Mutating a nanobody against a Deinococcus DUF11 domain-containing protein

Target, the DUF11 domain-containing protein: MARARVVRAFYLESRNAWAVEIDDLEGIVRAGQQATFTVAADNIGPYLILGVEFSDHLPERTSTVALMVQASRKRGLDRFIGGTVETTDPL

Starting nanobody, numbered sequentially along the chain: EVQLVESGGGLVQPGGSLRLSCVGSGRTSSIFAMGWYRQAPGQEPEFLARILNNGDPTYADSVKGRFTISRDLAKSTVYLQMDYLKPEDTAVYYCNAYDNRLRNFAWGQGTQVTVSS

Backbone model:
């Protein structure tokens, strides 16, 4: 189980999925877990986590951690920027 | 902030093996990934291997099958097992760790590996 802050979110049309950039990660995240998003009183999910991606931008020394989340564009995960994501194992 | 200390470098004959260690200390709870890079004089750093805090490893094509990354989560330690070493593996080897809270890397000071007769 894990918890993180949502930094950015982009829908990737070619993958039918959201790329959700996170920071302040507490715990371990892996493909097959489910993600629930919260900002203020708003809550959405759960959605399948397809994978965890780490983009390393050396020598610029910038990097990102992103969850690939299986949700349609209409779910609007970008409105959860500044909120939290929590992960659970599937039943 | 985390501090990283590499060890295990040295002189080895071609075809030999070395195991590098990188021990992290300090604030290790937000470390998302630990990895190994190497740099020969006059060249850009070369990515070798990385392991995420979930255990998923990634290797550069140049070292697949010869190098193995592993970790001990309890000790905040990452290892690089290097087999079938060649003279072109000669370099300074650096460990790094990505802190997802700070969104930056910590780097070790490096350990010299020399593959020569």
């Amino acid at each position: 189980m894990a918890r993180a802050r949502v930094v950015r979110a982009f829908y990737l049309e070619s993958r039918n999925a959201w790329a959700v950039e996170i920071d302040d990660l507490e715990g371990i995240v892996r493909a097959g877990q489910q993600a629930t998003f919260t900002v203020a009183a708003d809550n959405i999910g759960p959605y399948l986590i397809l994978g965890v991606e780490f983009s390393d931008h050396l020598p610029e020394r910038t990097s990102t951690v992103a969850l690939m989340v299986q949700a349609s564009r209409k779910r609007g995960l970008d409105r959860f920027i500044g909120g939290t994501v929590e992960t659970t194992d599937p039943l | 902030e985390v501090q990283l200390v590499e060890s295990g470098g040295g002189l080895v004959q071609p075809g030999g093996s070395l195991r590098l260690s990188c021990v992290g200390s300090g604030r290790t709870s937000s470390i998302f990934a630990m990895g190994w890079y190497r740099q020969a004089p006059g060249q850009e750093p070369e990515f070798l291997a990385r392991i995420l805090n979930n255990g998923d490893p990634t290797y550069a094509d140049s070292v697949k099958g010869r190098f193995t990354i592993s970790r001990d989560l309890a000790k905040s330690t990452v290892y690089l097992q290097m087999d079938y070493l060649k003279p072109e593996d000669t370099a300074v080897y650096y460990c790094n760790a990505y802190d997802n809270r700070l969104r930056n890397f910590a780097w070790g000071q490096g350990t010299q590996v020399t593959v020569s007769s």

Every structure and effect described here comes from computational prediction rather than measurement.

1. For the binder carrying N100R, the predicted association with the target is strongly disfavored relative to the starting design. In CDR3, N100 hydrogen-bonds to the backbone of target I22, D24 and L25 and rests against D23. The mutant has no reliable pose, but losing a short amide that fits this backbone may be the cost in this setting.

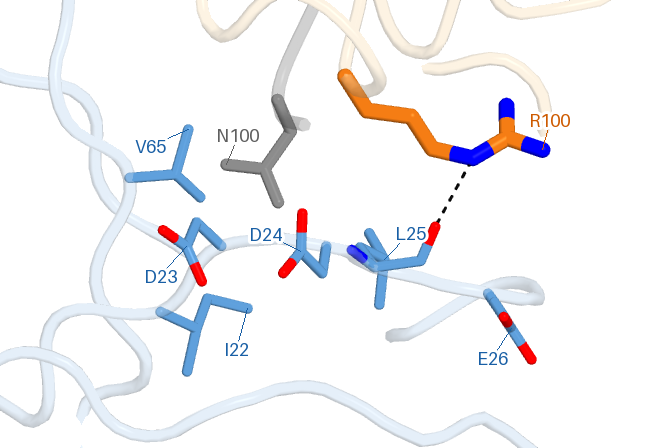
N100R beside target I22, D23, D24 and L25, with the old side chain gray, the new one orange and target residues blue. Each close-up shows one of several predicted models, with close polar atoms joined by dashes; the text counts only contacts that most of the models share.

2. Following R103P, the modelled complex is less stable. R103, also in CDR3, forms a salt bridge with target D23, though it lies near the like charge of target R5. Proline cannot make that bridge, which may matter in this version of the loop, although its placement is uncertain.

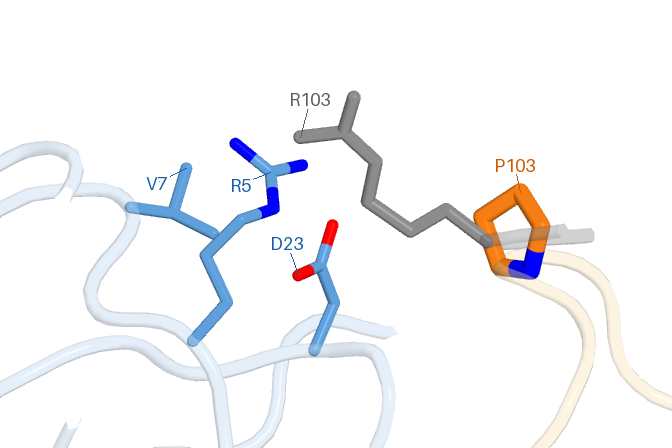
R103P with target R5, V7 and D23.

3. R103F leaves the nanobody a much weaker predicted binder. Phenylalanine also gives up the bridge to target D23, and its ring may suit these charged surroundings poorly. No dependable pose is available to check this.

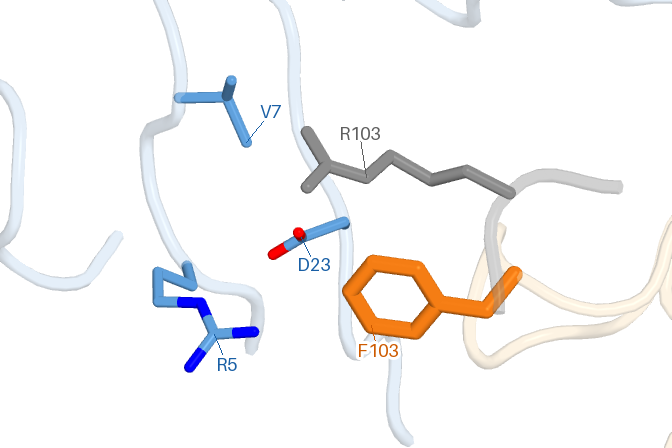
R103F with target R5, V7 and D23.

4. The R50L, N100A mutant is predicted to engage the target far less strongly than the starting design. R50 in CDR2 lies against target F54, and leucine shortens its reach, while alanine removes the side-chain hydrogen bonds of N100. The mutant cannot be placed with confidence, and either loss could be responsible.

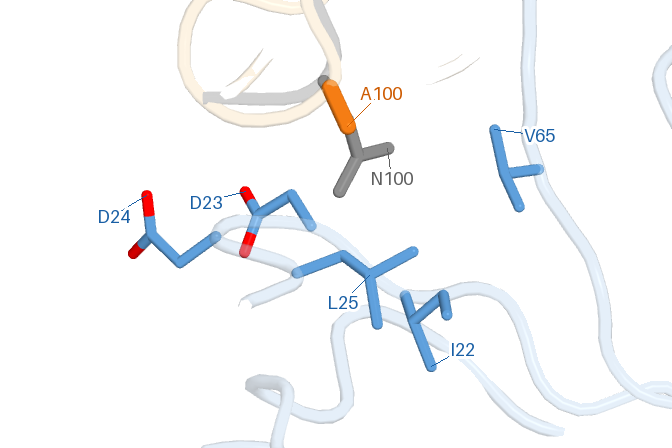
N100A overlaid on the earlier pose, with target I22, D23, D24 and L25.

5. With N100R and L102T, the binder is expected to bind far less tightly, and its pose is unresolved. L102 in CDR3 has no persistent target contact to lose. N100R alone already gives a large drop, so this says little about threonine except that it offers no rescue.

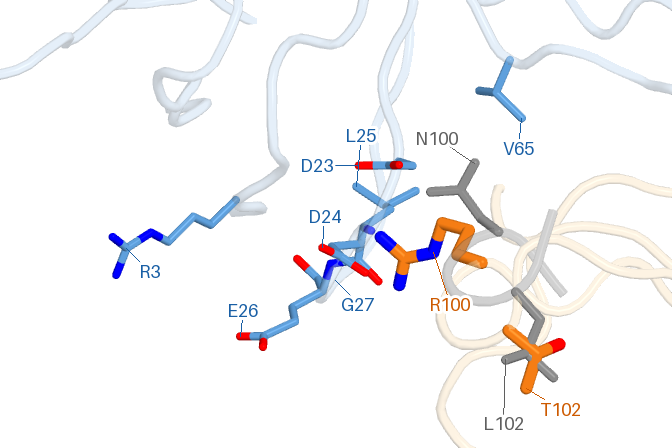
N100R and L102T overlaid on the earlier pose, with target D23, D24, L25 and E26.

6. For the binder carrying N53M, the predicted association is disfavored relative to the starting design. N53 in CDR2 only grazes target G27 and I28, and the methionine mutant has no trustworthy pose. Such light contacts do not explain the decline.

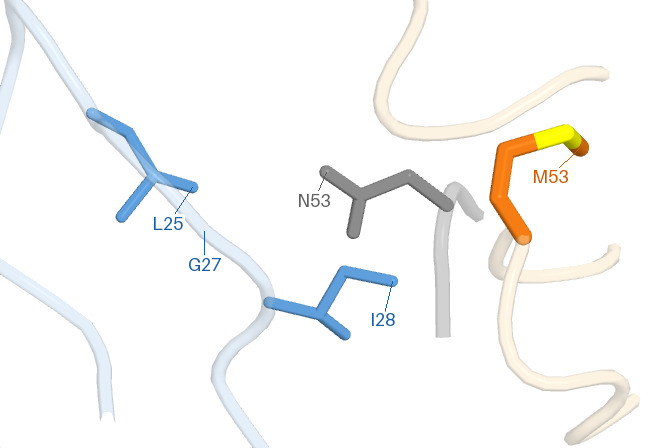
N53M with target L25, G27 and I28.

7. Following R103P and F105L, the computed complex is less stable. Besides removing the bridge to target D23, this pair takes away the CDR3 ring that lies on target F54, D56 and S63. The pose is uncertain, and since R103P alone also declines, the effect of leucine is unclear.

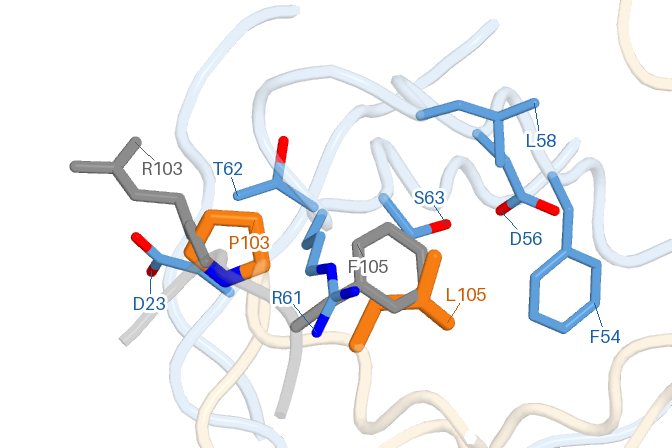
F105L and R103P with target D23, F54, D56 and S63.

8. R50S leaves the nanobody a much weaker binder in the prediction, with no settled pose. This single mutation shows that R50 matters. Serine is probably too short to cover target F54, and it removes a positive charge near target D56. The starting design remains the best design so far.

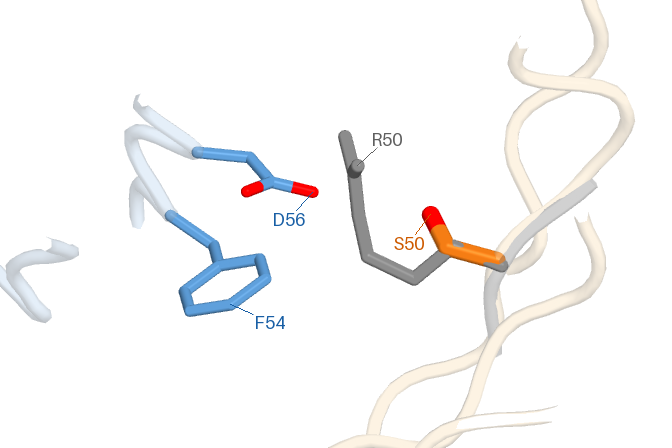
R50S overlaid on the earlier pose, with target F54 and D56.

9. The N54S, N100R mutant is predicted to engage the target more strongly than the starting design and becomes the best design so far. In CDR2, N54 hydrogen-bonds to the V29 backbone and R30 of the target, whereas S54 sits against R30. R100 replaces the asparagine's bonds with packing and a backbone-to-backbone hydrogen bond at target L25. Elsewhere, binder Y98 gains packing and a hydrogen bond at target D56, and framework P45 reaches target L58, while binder F32 leaves target V52 and binder F105 leaves target F54. N100R alone is harmful, so serine may permit a shift that accommodates arginine. N54S is not tested alone.

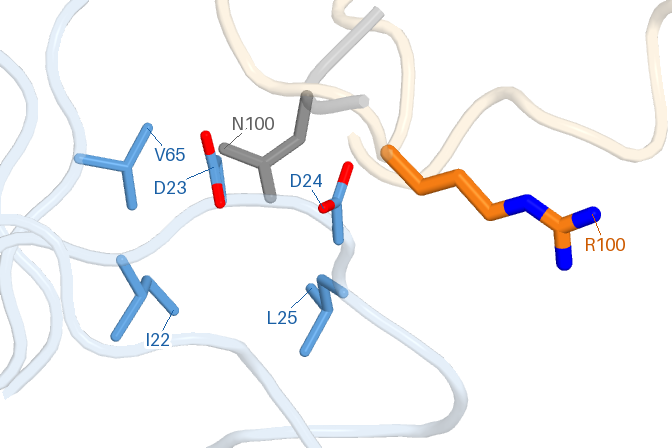
N100R with target I22, D23, D24 and L25.

10. With D56S and Y98V, the binder is expected to bind far less tightly than the best design so far. The binder's D56, in CDR2, only brushes target R30 and A31. Y98 in CDR3 covers target F54, D56 and S63 and hydrogen-bonds to that aspartate. Valine has neither ring nor hydroxyl, making it the likelier cause, but the mutations are not separated and the pose is unreliable.

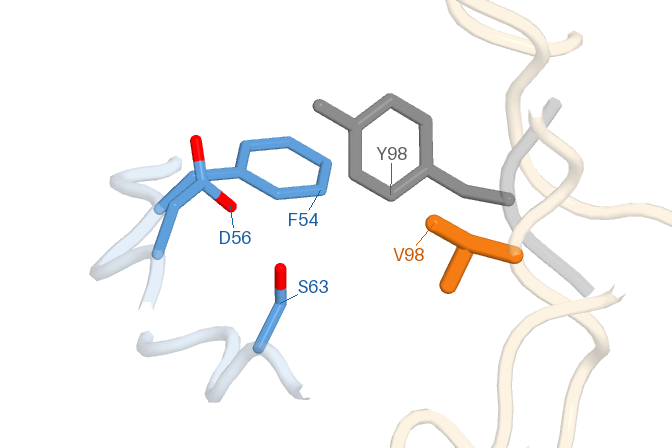
Y98V with target F54, D56 and S63.

11. For the binder carrying R50M and F105S, the predicted association is strongly disfavored, and no clear pose emerges. In the best design so far, R50 both touches target F54 and forms a salt bridge with target D56, which methionine cannot do. F105 spans target D56, L58, R61, T62 and S63, with a backbone hydrogen bond to R61. Serine would probably leave much of that surface bare.

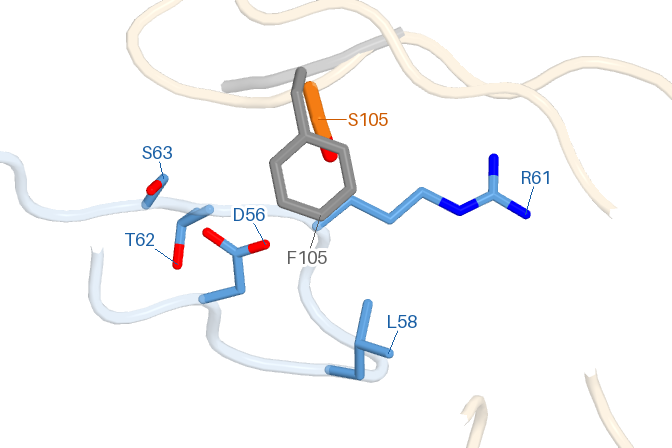
F105S overlaid on the earlier pose, with target D56, L58, R61, T62 and S63.

12. Following L52P and N96F, the modelled complex is much less stable, and its arrangement is uncertain. L52 in CDR2 rests on hydrophobic target V52 and F54, while N96, at the base of CDR3, scarcely meets target D56. Proline could distort CDR2, or phenylalanine could crowd the aspartate.

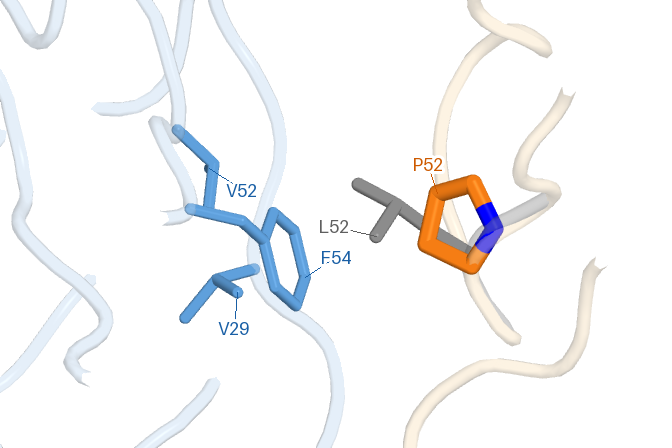
L52P overlaid on the earlier pose, with target V29, V52 and F54.

13. R103P, now added to N54S and N100R, leaves the nanobody a stronger predicted binder and is carried forward. Proline keeps the backbone hydrogen bond that R103 makes with target S63 in this design, and gives up both the bridge to target D23 and the repulsion from target R5. Binder R100 loses its backbone bond to target L25, and binder L102 loses contact with target I22 and D23. Lost contacts do not explain a gain, but charge relief or a stiffer loop might. The same mutation hurts the starting design, so its value depends on the other residues present.

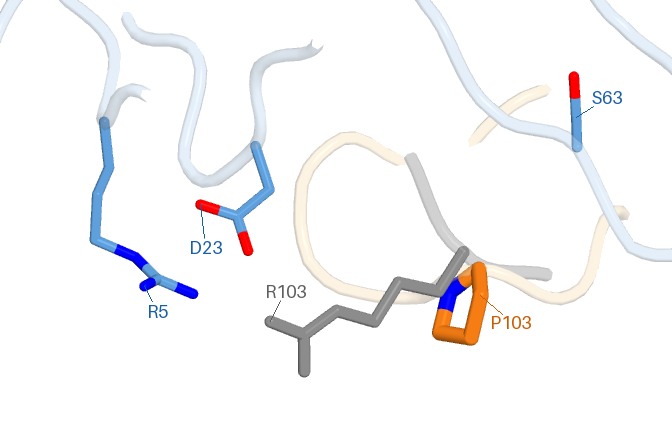
R103P with target R5, D23 and S63.

14. The F32T, S54R mutant is predicted to engage the target far less strongly than the best design so far. F32 in CDR1 fills a hydrophobic patch of target L25, F54 and V65, which threonine would cover poorly. Arginine in place of S54 brings bulk and like charge toward target R30. Either could be costly, and no convincing pose distinguishes them.

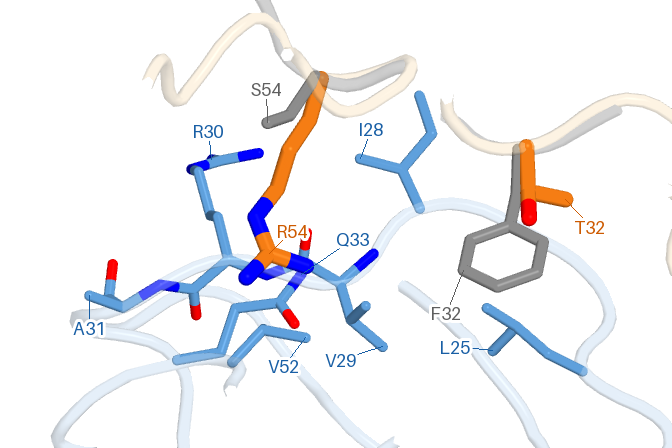
F32T and S54R overlaid on the earlier pose, with target L25, V29, R30 and V52.

15. With N53Q and F105W, the binder is expected to bind far less tightly. Q53 still touches target I28 but lacks the hydrogen bond N53 now makes to the target G27 backbone. W105 retains target D56, L58, R61 and T62, yet loses S63 and the backbone bond to R61. Binder R100 also loses a salt bridge with target E26. Both substitutions keep similar chemistry in a larger side chain, suggesting a close fit at one or both sites.

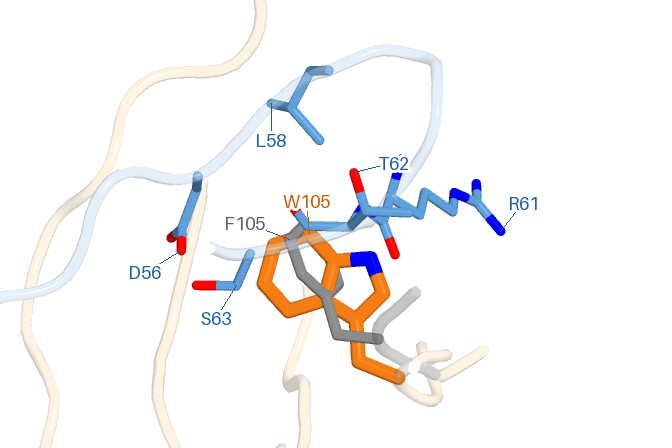
F105W with target D56, L58, R61, T62 and S63.

16. For the binder carrying L52I and N53R, the predicted association is strongly disfavored. Isoleucine branches nearer the backbone and may fit target V52 and F54 less well. Arginine replaces the amide bonded to target G27 with a long cation near target R30. Both explanations are tentative, as the pose is not well defined.

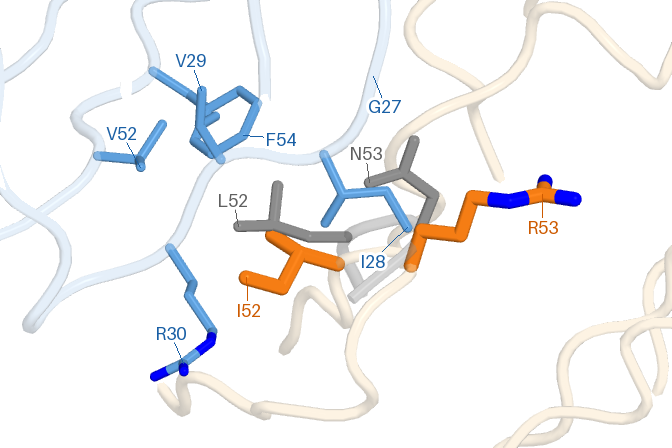
L52I and N53R with target G27, I28, R30, V52 and F54.

17. Following L52M and L102T, the computed complex is more stable, and this becomes the best design so far. M52 touches the same target V52 and F54 as leucine, and position 102 has no lasting target contact before or after. The contacts therefore do not explain the gain. Flexible methionine may fit more snugly, or threonine may better suit an exposed position.

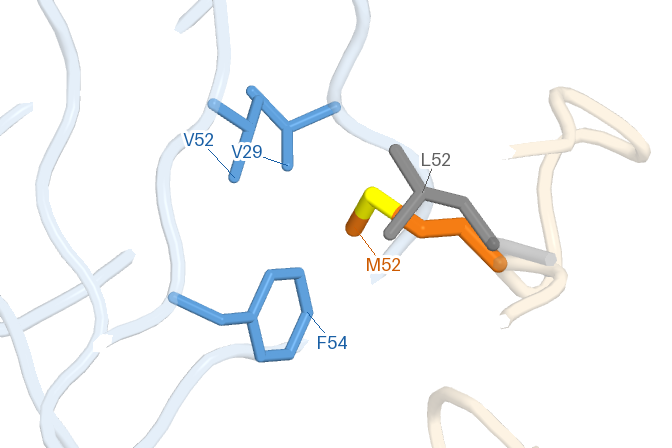
L52M with target V29, V52 and F54.

18. Y98F with F105V leaves the nanobody a much weaker predicted binder. F98 stays on target F54 and S63 but loses both packing and the hydrogen bond at target D56. V105 only skims target R61 and S63, leaving most of the phenylalanine's footprint empty. Binder P103 loses its bond to target S63, and binder R100 exchanges a salt bridge with target D24 for a backbone bond to L25. The two losses around target D56 plausibly act together.

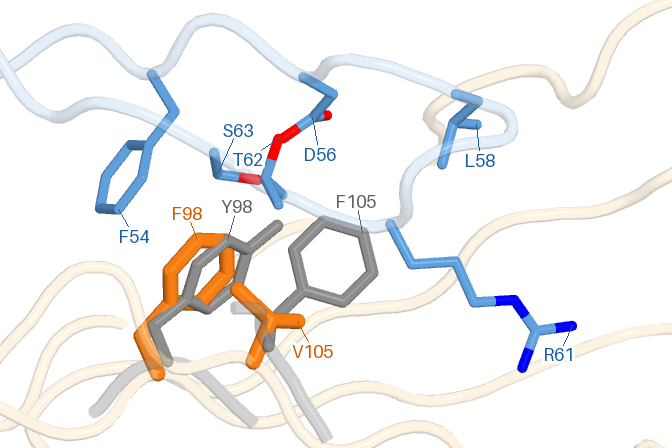
F105V and Y98F with target F54, D56, L58, R61 and S63.

The best design overall is mutant 17, carrying L52M, N54S, N100R, L102T and R103P. It is predicted to bind far better than the starting design, with a confidently modelled interface.

Final sequence: EVQLVESGGGLVQPGGSLRLSCVGSGRTSSIFAMGWYRQAPGQEPEFLARIMNSGDPTYADSVKGRFTISRDLAKSTVYLQMDYLKPEDTAVYYCNAYDRRTPNFAWGQGTQVTVSS

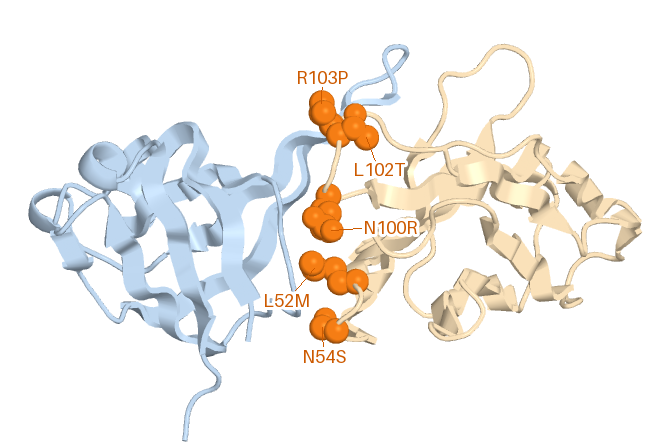
The final complex, with the target pale blue, the binder pale orange and side chains that differ from the start as orange spheres.

The predictions favor a binder that covers the hydrophobic strand surface around target F54 and meets the nearby charges. Binder F32, A33, R50, M52 and Y98 surround F54, with the F32 ring extending to target L25 and V65 and the flexible M52 to target V52. Target D56 takes a salt bridge from R50 and hydrogen bonds from the tyrosines Y37 and Y98. Binder F105 spreads over target D56, L58 and R61 to S63, while framework Y37, P45 and W107 also contact L58.

At the target's loop, the favored residues are short and polar in CDR2: N53 bonds to the G27 backbone, and S54 and the binder's D56 meet R30. In CDR3, R100 pairs with acidic target D24 and E26, but it is favored only alongside S54. Likewise, P103, whose backbone bonds to target S63, helps only once those two are present.

The predictions argue against shortening R50, lengthening N53, or placing phenylalanine at 103 in the starting loop. Every mutant that replaces F32, Y98 or F105 also fares worse, though each carries a second mutation, so keeping these aromatics is the cautious choice.